# Side-chain recognition between a minibinder and a Slackia helix-turn-helix protein

The target was a DNA-binding helix-turn-helix protein from Slackia.

Target sequence: MGYDMQAIARRMKGLRTERGLDQATLSRISGVSLNLIQQYETGQSAMRLDTAASLAEALGCSIDALLCRG

Starting minibinder, 80 residues: SEEERDLAIALAIPDPDEGMYYLRDRARAHALKRGLSKKEAIAVLDEASDQQGKPGDLKKFHKIAMRLVKERAREKAARR

Predicted structure:
């Protein structure tokens, strides 16, 4: 599996900013901690599937789109 | 100062995640007041988070964010 934390970080930041959301707002909507969101957007941590589902729902995209698989 | 008060309030909040939410909301307000657009404010906050490195350091985030807000506002005003 081609899990690329840097590519996912860029995708997540792009999706979030396109929707006019700062990290704090995404955290509130998704229920994912602000600390984790920063880690994901700097490529410091791999995203678990349940976390990816919560973020994808908040961003209005598929999990595959978020994980750079679509 | 308002910046010192913002930090003091954030540090008094028992949950450090809530303190960070508070500081981010305040930094965004300062950016908008100084003439940055919503998109520009988001970019400044993202840059402050990136420069902070280690998440959760309220003092470090606040220092960087306020510096960037002022710097970007001055740069925007100078491009006329």
């Amino acid at each position: 599996m081609g899990y690329d934390m840097q590519a996912i970080a860029r995708r997540m930041k792009g999706l979030r900013t396109e929707r006019g959301l700062d990290q704090a707002t995404l955290s509130r909507i998704s229920g994912v901690s602000l600390n984790l969101i920063q880690q994901y957007e700097t490529g410091q941590s791999a995203m678990r599937l349940d976390t990816a589902a919560s973020l994808a729902e908040a961003l209005g995209c598929s999990i595959d789109a978020l994980l750079c698989r679509g | 100062s308002e910046e010192e008060r913002d930090l003091a309030i954030a540090l008094a909040i028992p949950d450090p995640d809530e303190g960070m939410y508070y500081l981010r909301d305040r930094a965004r307000a300062h950016a908008l007041k100084r003439g940055l657009s919503k998109k520009e404010a988001i970019a400044v906050l993202d840059e402050a988070s990136d420069q902070q490195g280690k998440p959760g350091d309220l003092k470090k985030f606040h220092k960087i964010a306020m510096r960037l807000v002022k710097e970007r506002a001055r740069e925007k005003a100078a491009r006329r």

All structures and changes in binding were computational predictions, and none was measured experimentally.

## Binder position 24 and the face of helix 3

The first trial introduced R24F into binder helix 2, and predicted affinity increased greatly. The starting design could not be placed reliably on the target, whereas the variant adopted a defined pose, with Phe24 against target Gln23, Ala24 and Leu34. An aromatic ring probably suited this largely nonpolar patch better than a flexible, charged arginine. The variant became the reference, the design on which further replacements were made and judged.

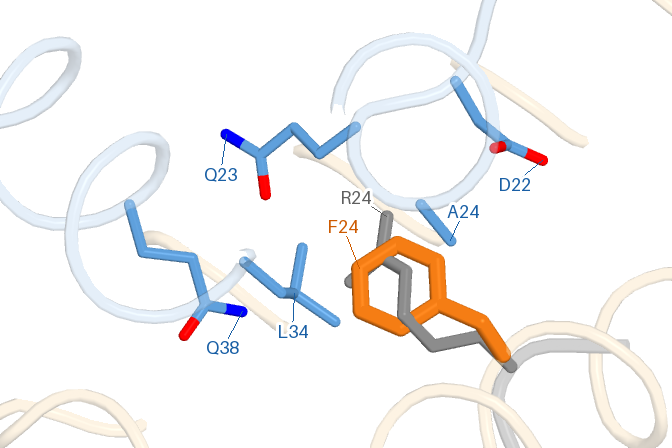
R24F, with the old side chain in gray, the new one in orange, and target residues including Gln23, Ala24 and Leu34 in blue. The close-ups each come from a single predicted structure, whose polar contacts are dashed; the text follows the consensus of the predictions, so the two can differ.

I42T, in helix 3, had a strongly negative predicted effect. Ile42 had rested against target Gly20, Leu21 and Asp22, but threonine reached only Asp22, and binder Lys38 lost its hydrogen bond to the Gly20 backbone. The smaller, more polar side chain apparently covered this target loop less well.

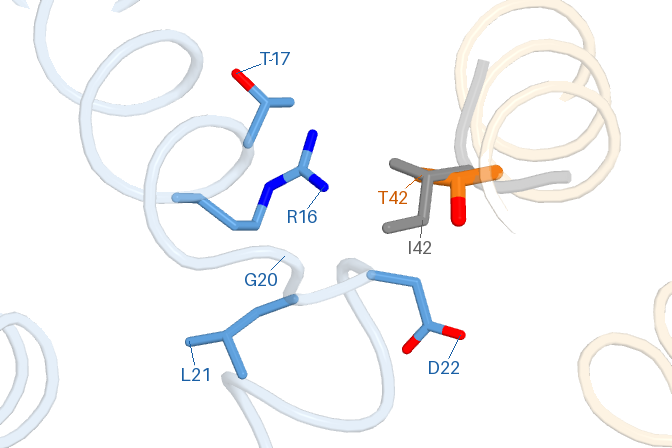
I42T beside target Gly20, Leu21 and Asp22.

With F24H, predicted affinity decreased. Histidine kept the contacts with target Ala24 and Leu34 and added a hydrogen bond to Gln38, but no longer met Gln23. The backbone of binder Pro55 also lost its hydrogen bond to target Asn35. The new polar contact seemed a poor exchange for the larger, more hydrophobic ring.

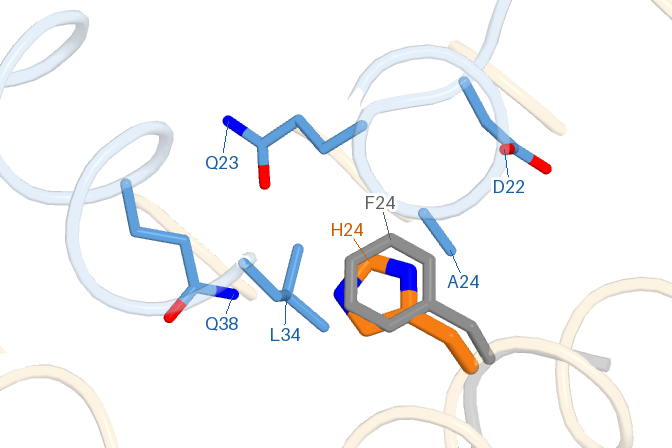
F24H among target Gln23, Ala24, Leu34 and Gln38.

The predicted effect of Q52V, at the end of helix 3, was negative. Gln52 had formed a hydrogen bond with target Gln38, which a short, nonpolar valine side chain could not replace. Val52 made no persistent contact, and the bond from binder Pro55 to target Asn35 was again lost.

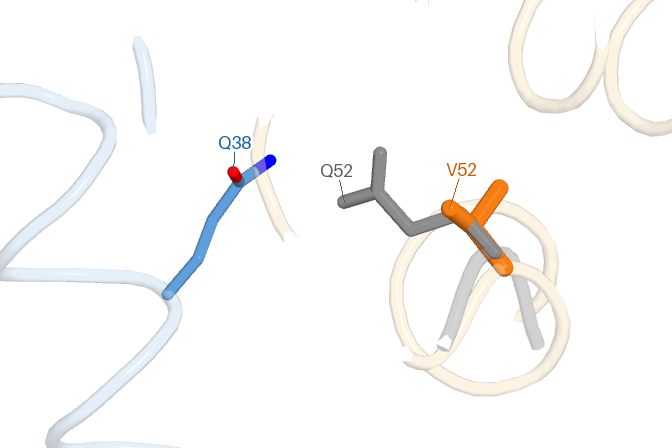
Q52V near target Gln38.

F24D sharply decreased predicted affinity. Without the ring against target Gln23, Ala24 and Leu34, the binder had no dependable pose. Both charged residues examined here, arginine and aspartate, had now given that result, while histidine had preserved a pose, suggesting a preference for an uncharged ring and especially a hydrophobic one.

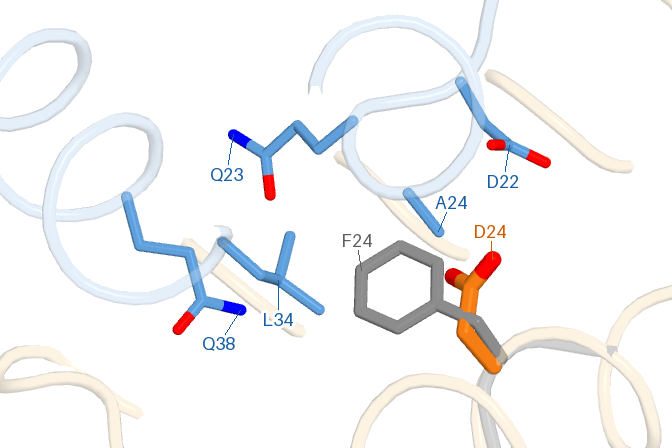
F24D superimposed on the reference pose, with target Gln23, Ala24 and Leu34.

The helix 3 replacement L45N had a large negative predicted effect. Leu45 had lain against target Asp22, whereas asparagine found no stable partner. Binder Lys38 lost its hydrogen bond to target Gly20, and a new one from the binder's Gly56 backbone to target Gln38 did not compensate. Even beside an acidic residue, the fit of leucine appeared to matter more than polarity.

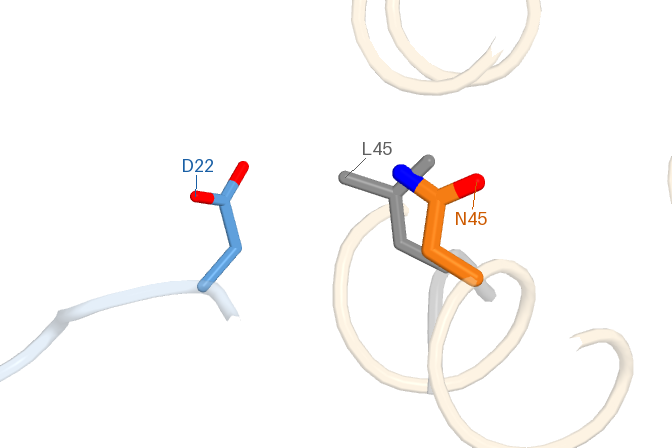
L45N next to target Asp22.

## The charge pairs and the start of binder helix 2

Predicted affinity decreased steeply with D46H, in helix 3. Asp46 had formed a salt bridge with target Arg16, despite lying near the like charge of target Glu41, and the histidine variant could not be positioned with confidence. The attraction to Arg16 probably outweighed any repulsion from Glu41.

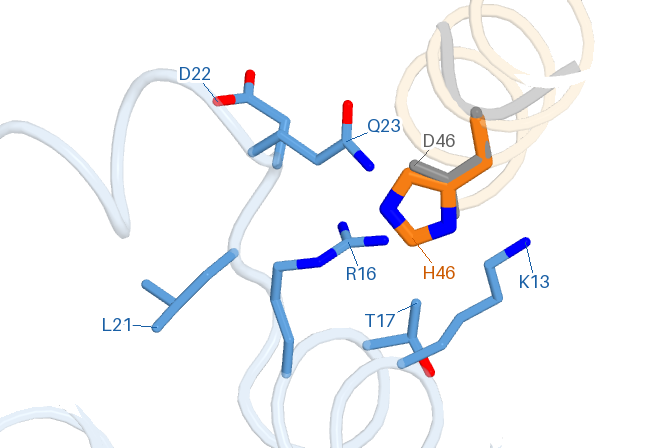
D46H overlaid on the reference pose, near target Lys13, Arg16 and Thr17.

R28Y, in helix 2, left predicted affinity essentially unchanged. Binder Arg28 had paired with target Asp22 while sitting close to the target's own Arg28. Tyrosine only grazed Asp22, so the removal of an attraction and a repulsion may have balanced out. The bond between binder Pro55 and target Asn35 also disappeared, without evident cost. The reference kept its arginine.

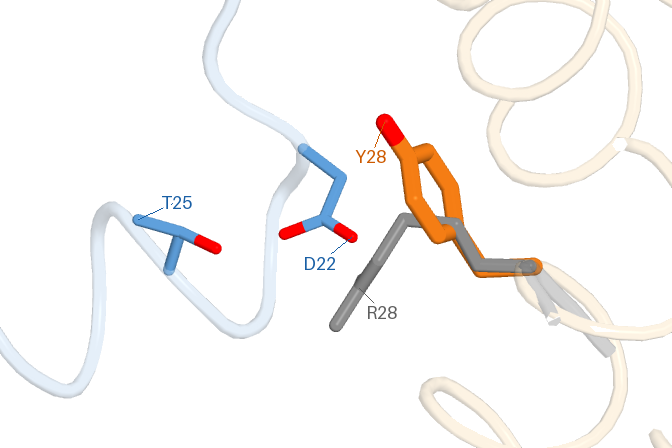
R28Y in the binder, beside target Asp22 and Thr25.

The next trial combined replacements in helices 2 and 4, Y21L/K63R, and its predicted effect was positive. Leu21 retained tyrosine's contacts with target Ala24, Arg28 and Leu34 but gave up both packing and a hydrogen bond with Ser27. Neither lysine nor arginine at position 63 engaged the target steadily. Elsewhere, binder Asp17 settled against target Ser33 and Leu34 and hydrogen-bonded to the Leu34 backbone, while binder Pro55 lost its bond to target Asn35. A smaller residue at position 21 may have let this end of the binder sit closer, but neither replacement was tested alone. Both entered the reference.

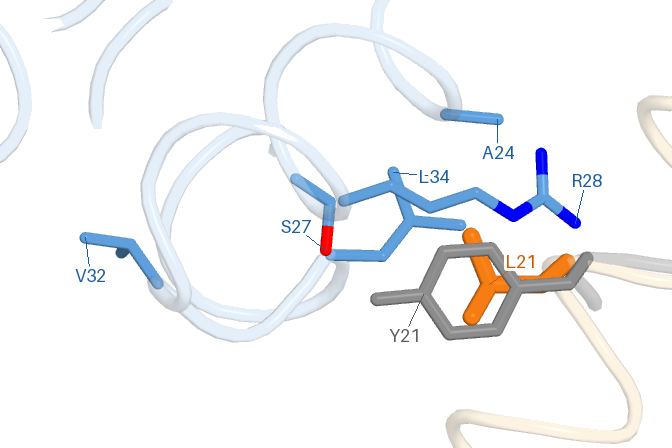
Y21L among target Ala24, Ser27, Arg28 and Leu34.

D46E produced a large decrease in predicted affinity. In this reference Asp46 touched target Lys13 and formed the salt bridge with Arg16, whereas glutamate kept only the Lys13 contact. Since the charge was unchanged, the extra methylene group probably carried the carboxylate out of position. Together with D46H, this suggested that the site needed both a negative charge and a short reach.

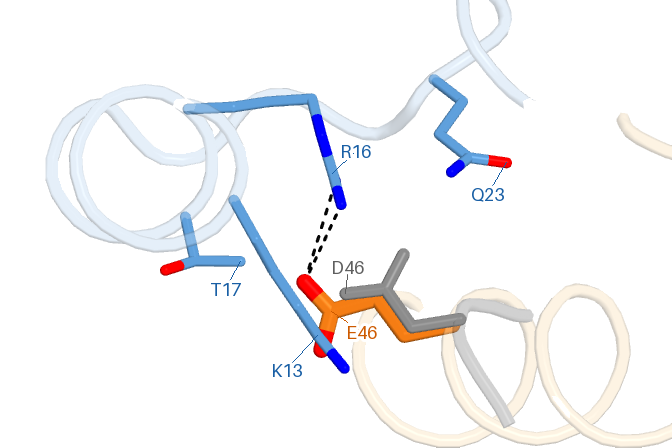
D46E with target Lys13, Arg16, Thr17 and Gln23.

When M20H was introduced into helix 2, predicted affinity increased. Histidine preserved methionine's contact with target Leu34 and added a hydrogen bond to Gln38, plausibly suiting a boundary between nonpolar and polar surface. Binder Asp17 lost its recently acquired contacts, but binder Phe24 reached target Asp22, binder Ser49 met target Gln38, and binder Pro55 regained its bond to target Asn35. His20 was carried forward in the reference.

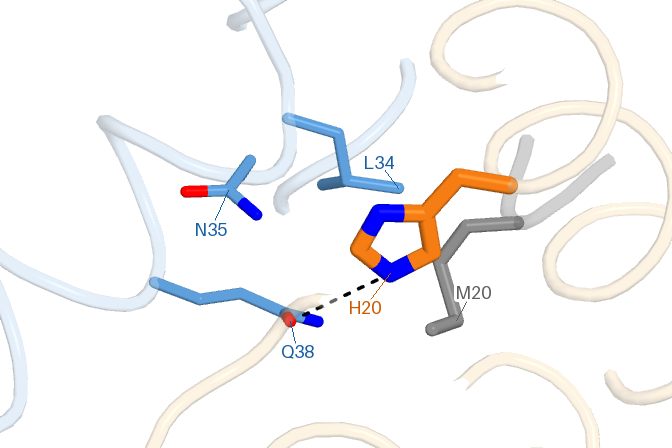
M20H beside target Leu34, Asn35 and Gln38.

## Binder Lys38, Asp25 and the loop after helix 3

For K38V, in helix 3, the predicted effect was strongly negative. Lys38 by now only brushed target Gly20, as did valine, so the local contacts did not explain the result. The losses lay farther away, where target Gln38 no longer hydrogen-bonded to binder His20 and Gln52 or packed against Ser49. Valine, a β-branched residue with modest helix propensity, may have altered how the helix sat.

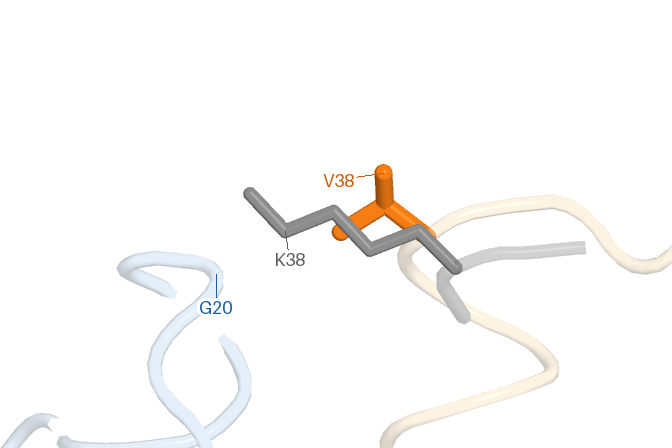
K38V near target Gly20.

D25Y, in helix 2, greatly decreased predicted affinity. Asp25 had formed a salt bridge with target Arg28, and with tyrosine no reliable arrangement of the complex emerged. The lost charge, the added bulk or both could have been responsible.

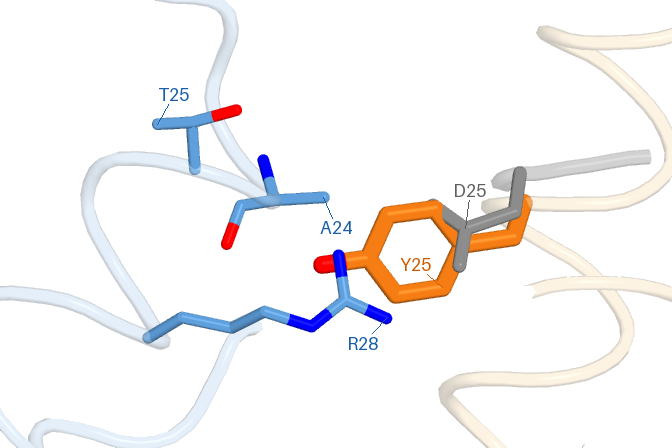
D25Y placed on the reference pose, with target Ala24, Thr25 and Arg28.

At the same position, D25Q had a large negative predicted effect. The pose survived, but glutamine made only glancing contact with target Arg28. Hydrogen bonds from binder Ser49 to target Gln23 and from binder Pro55 to target Asn35 were also lost. Because a smaller neutral residue was also costly, the missing charge was the likelier common cause.

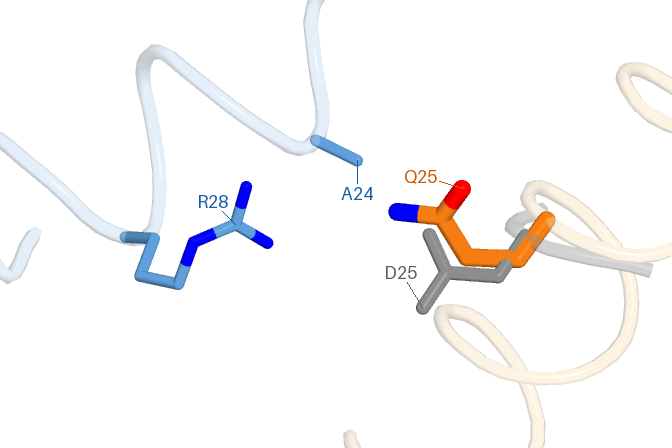
D25Q beside target Ala24 and Arg28.

The pair L21H/P55N brought a steep decrease in predicted affinity. Leu21 had covered target Ala24 and Leu34, while Pro55, in the loop after helix 3, had lain against target Asn35, Gln38 and Gln39 and bonded to Asn35 through its backbone. The variant's placement was uncertain. Two nonpolar side chains had become polar together, so the loss could not be assigned to either.

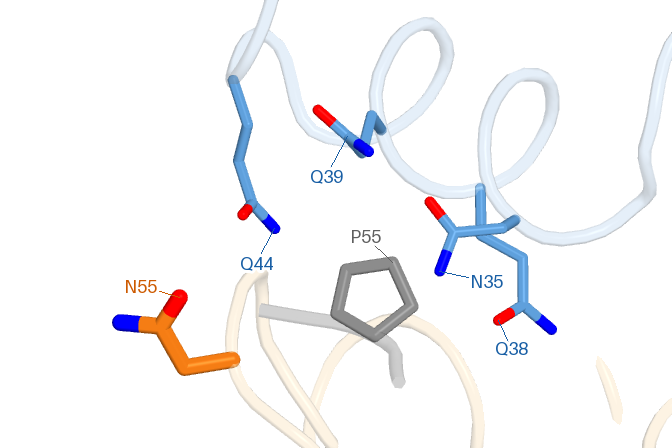
P55N mapped onto the reference pose, with target Asn35, Gln38, Gln39 and Gln44.

Predicted affinity decreased greatly with the single replacement P55L. Leucine still touched target Gln38 and Gln39 but lost both interactions with Asn35. Target Gln38 lost its hydrogen bond to binder His20 and its packing with Ser49, and the backbone of binder Gly53 no longer bonded to target Gln44. Renewed contacts between binder Asp17 and target Ser33 and Leu34 did not make up the difference. Proline's rigid ring probably shaped the loop in a way that hydrophobicity alone could not.

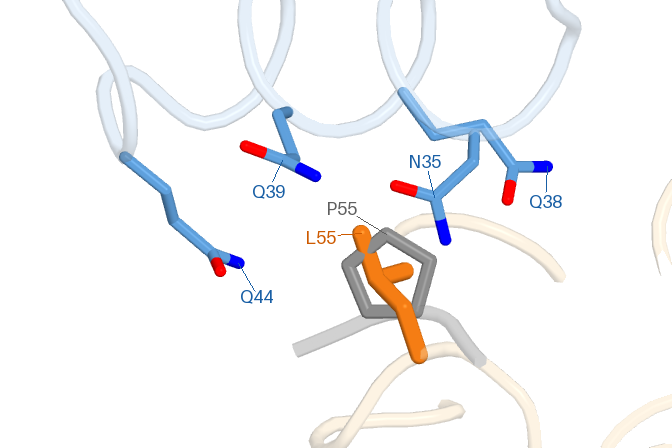
P55L among target Asn35, Gln38, Gln39 and Gln44.

The predicted effect of H20L/D25F, both in helix 2, was strongly negative. The replacements removed the groups that had hydrogen-bonded to target Gln38 and paired with target Arg28, and no well-defined pose remained. The result agreed with the other replacements of Asp25, leaving the separate effect of Leu20 unknown.

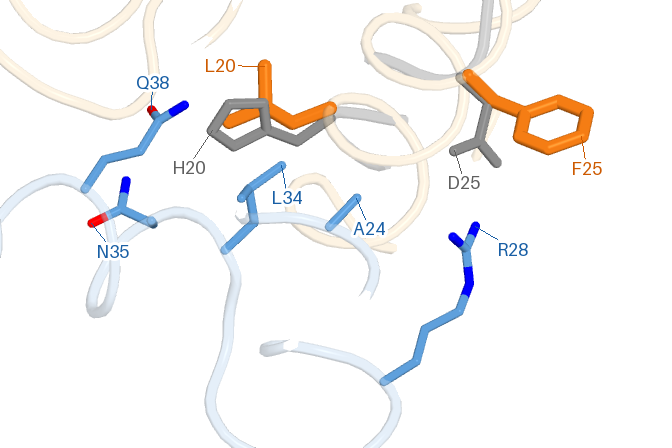
H20L/D25F superimposed on the reference pose, with target Arg28, Leu34 and Gln38.

## The interface as a whole

The best design overall carried M20H/Y21L/R24F/K63R. Its interface was modelled with confidence, and its predicted affinity was far higher than that of the starting design.

Final sequence: SEEERDLAIALAIPDPDEGHLYLFDRARAHALKRGLSKKEAIAVLDEASDQQGKPGDLKKFHRIAMRLVKERAREKAARR

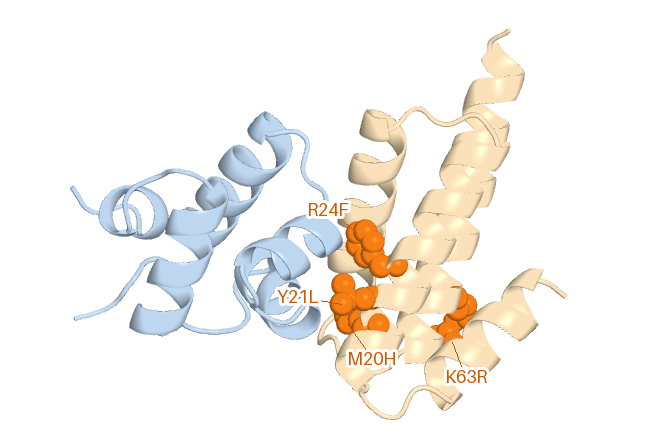
The final complex, with the target in pale blue, the binder in pale orange and the side chains that differ from the start as orange spheres.

The predictions favored a binder that covered target Ala24 and Leu34 with nonpolar side chains from helix 2. Phenylalanine was the best residue tried at binder position 24. Leucine fitted beside it at 21, although its benefit was seen only together with K63R. At the edge of this patch, histidine at 20 combined packing with a hydrogen bond to target Gln38.

Around that center, the predictions favored aspartate at binder positions 25 and 46, facing target Arg28 and Arg16 respectively. They also favored the aliphatic Ile42 and Leu45 near the target's Gly20–Asp22 loop, a hydrogen-bonding glutamine at 52, and proline at 55 against target Asn35, Gln38 and Gln39. Binder position 28 was more permissive, accepting either arginine or tyrosine.

The changes to avoid, on the same computed evidence, were a charged or polar residue at binder position 24, removal of either aspartate's charge, a longer acid at 46, small polar residues at 42 or 45, valine at 38 or 52, and leucine in place of the loop proline.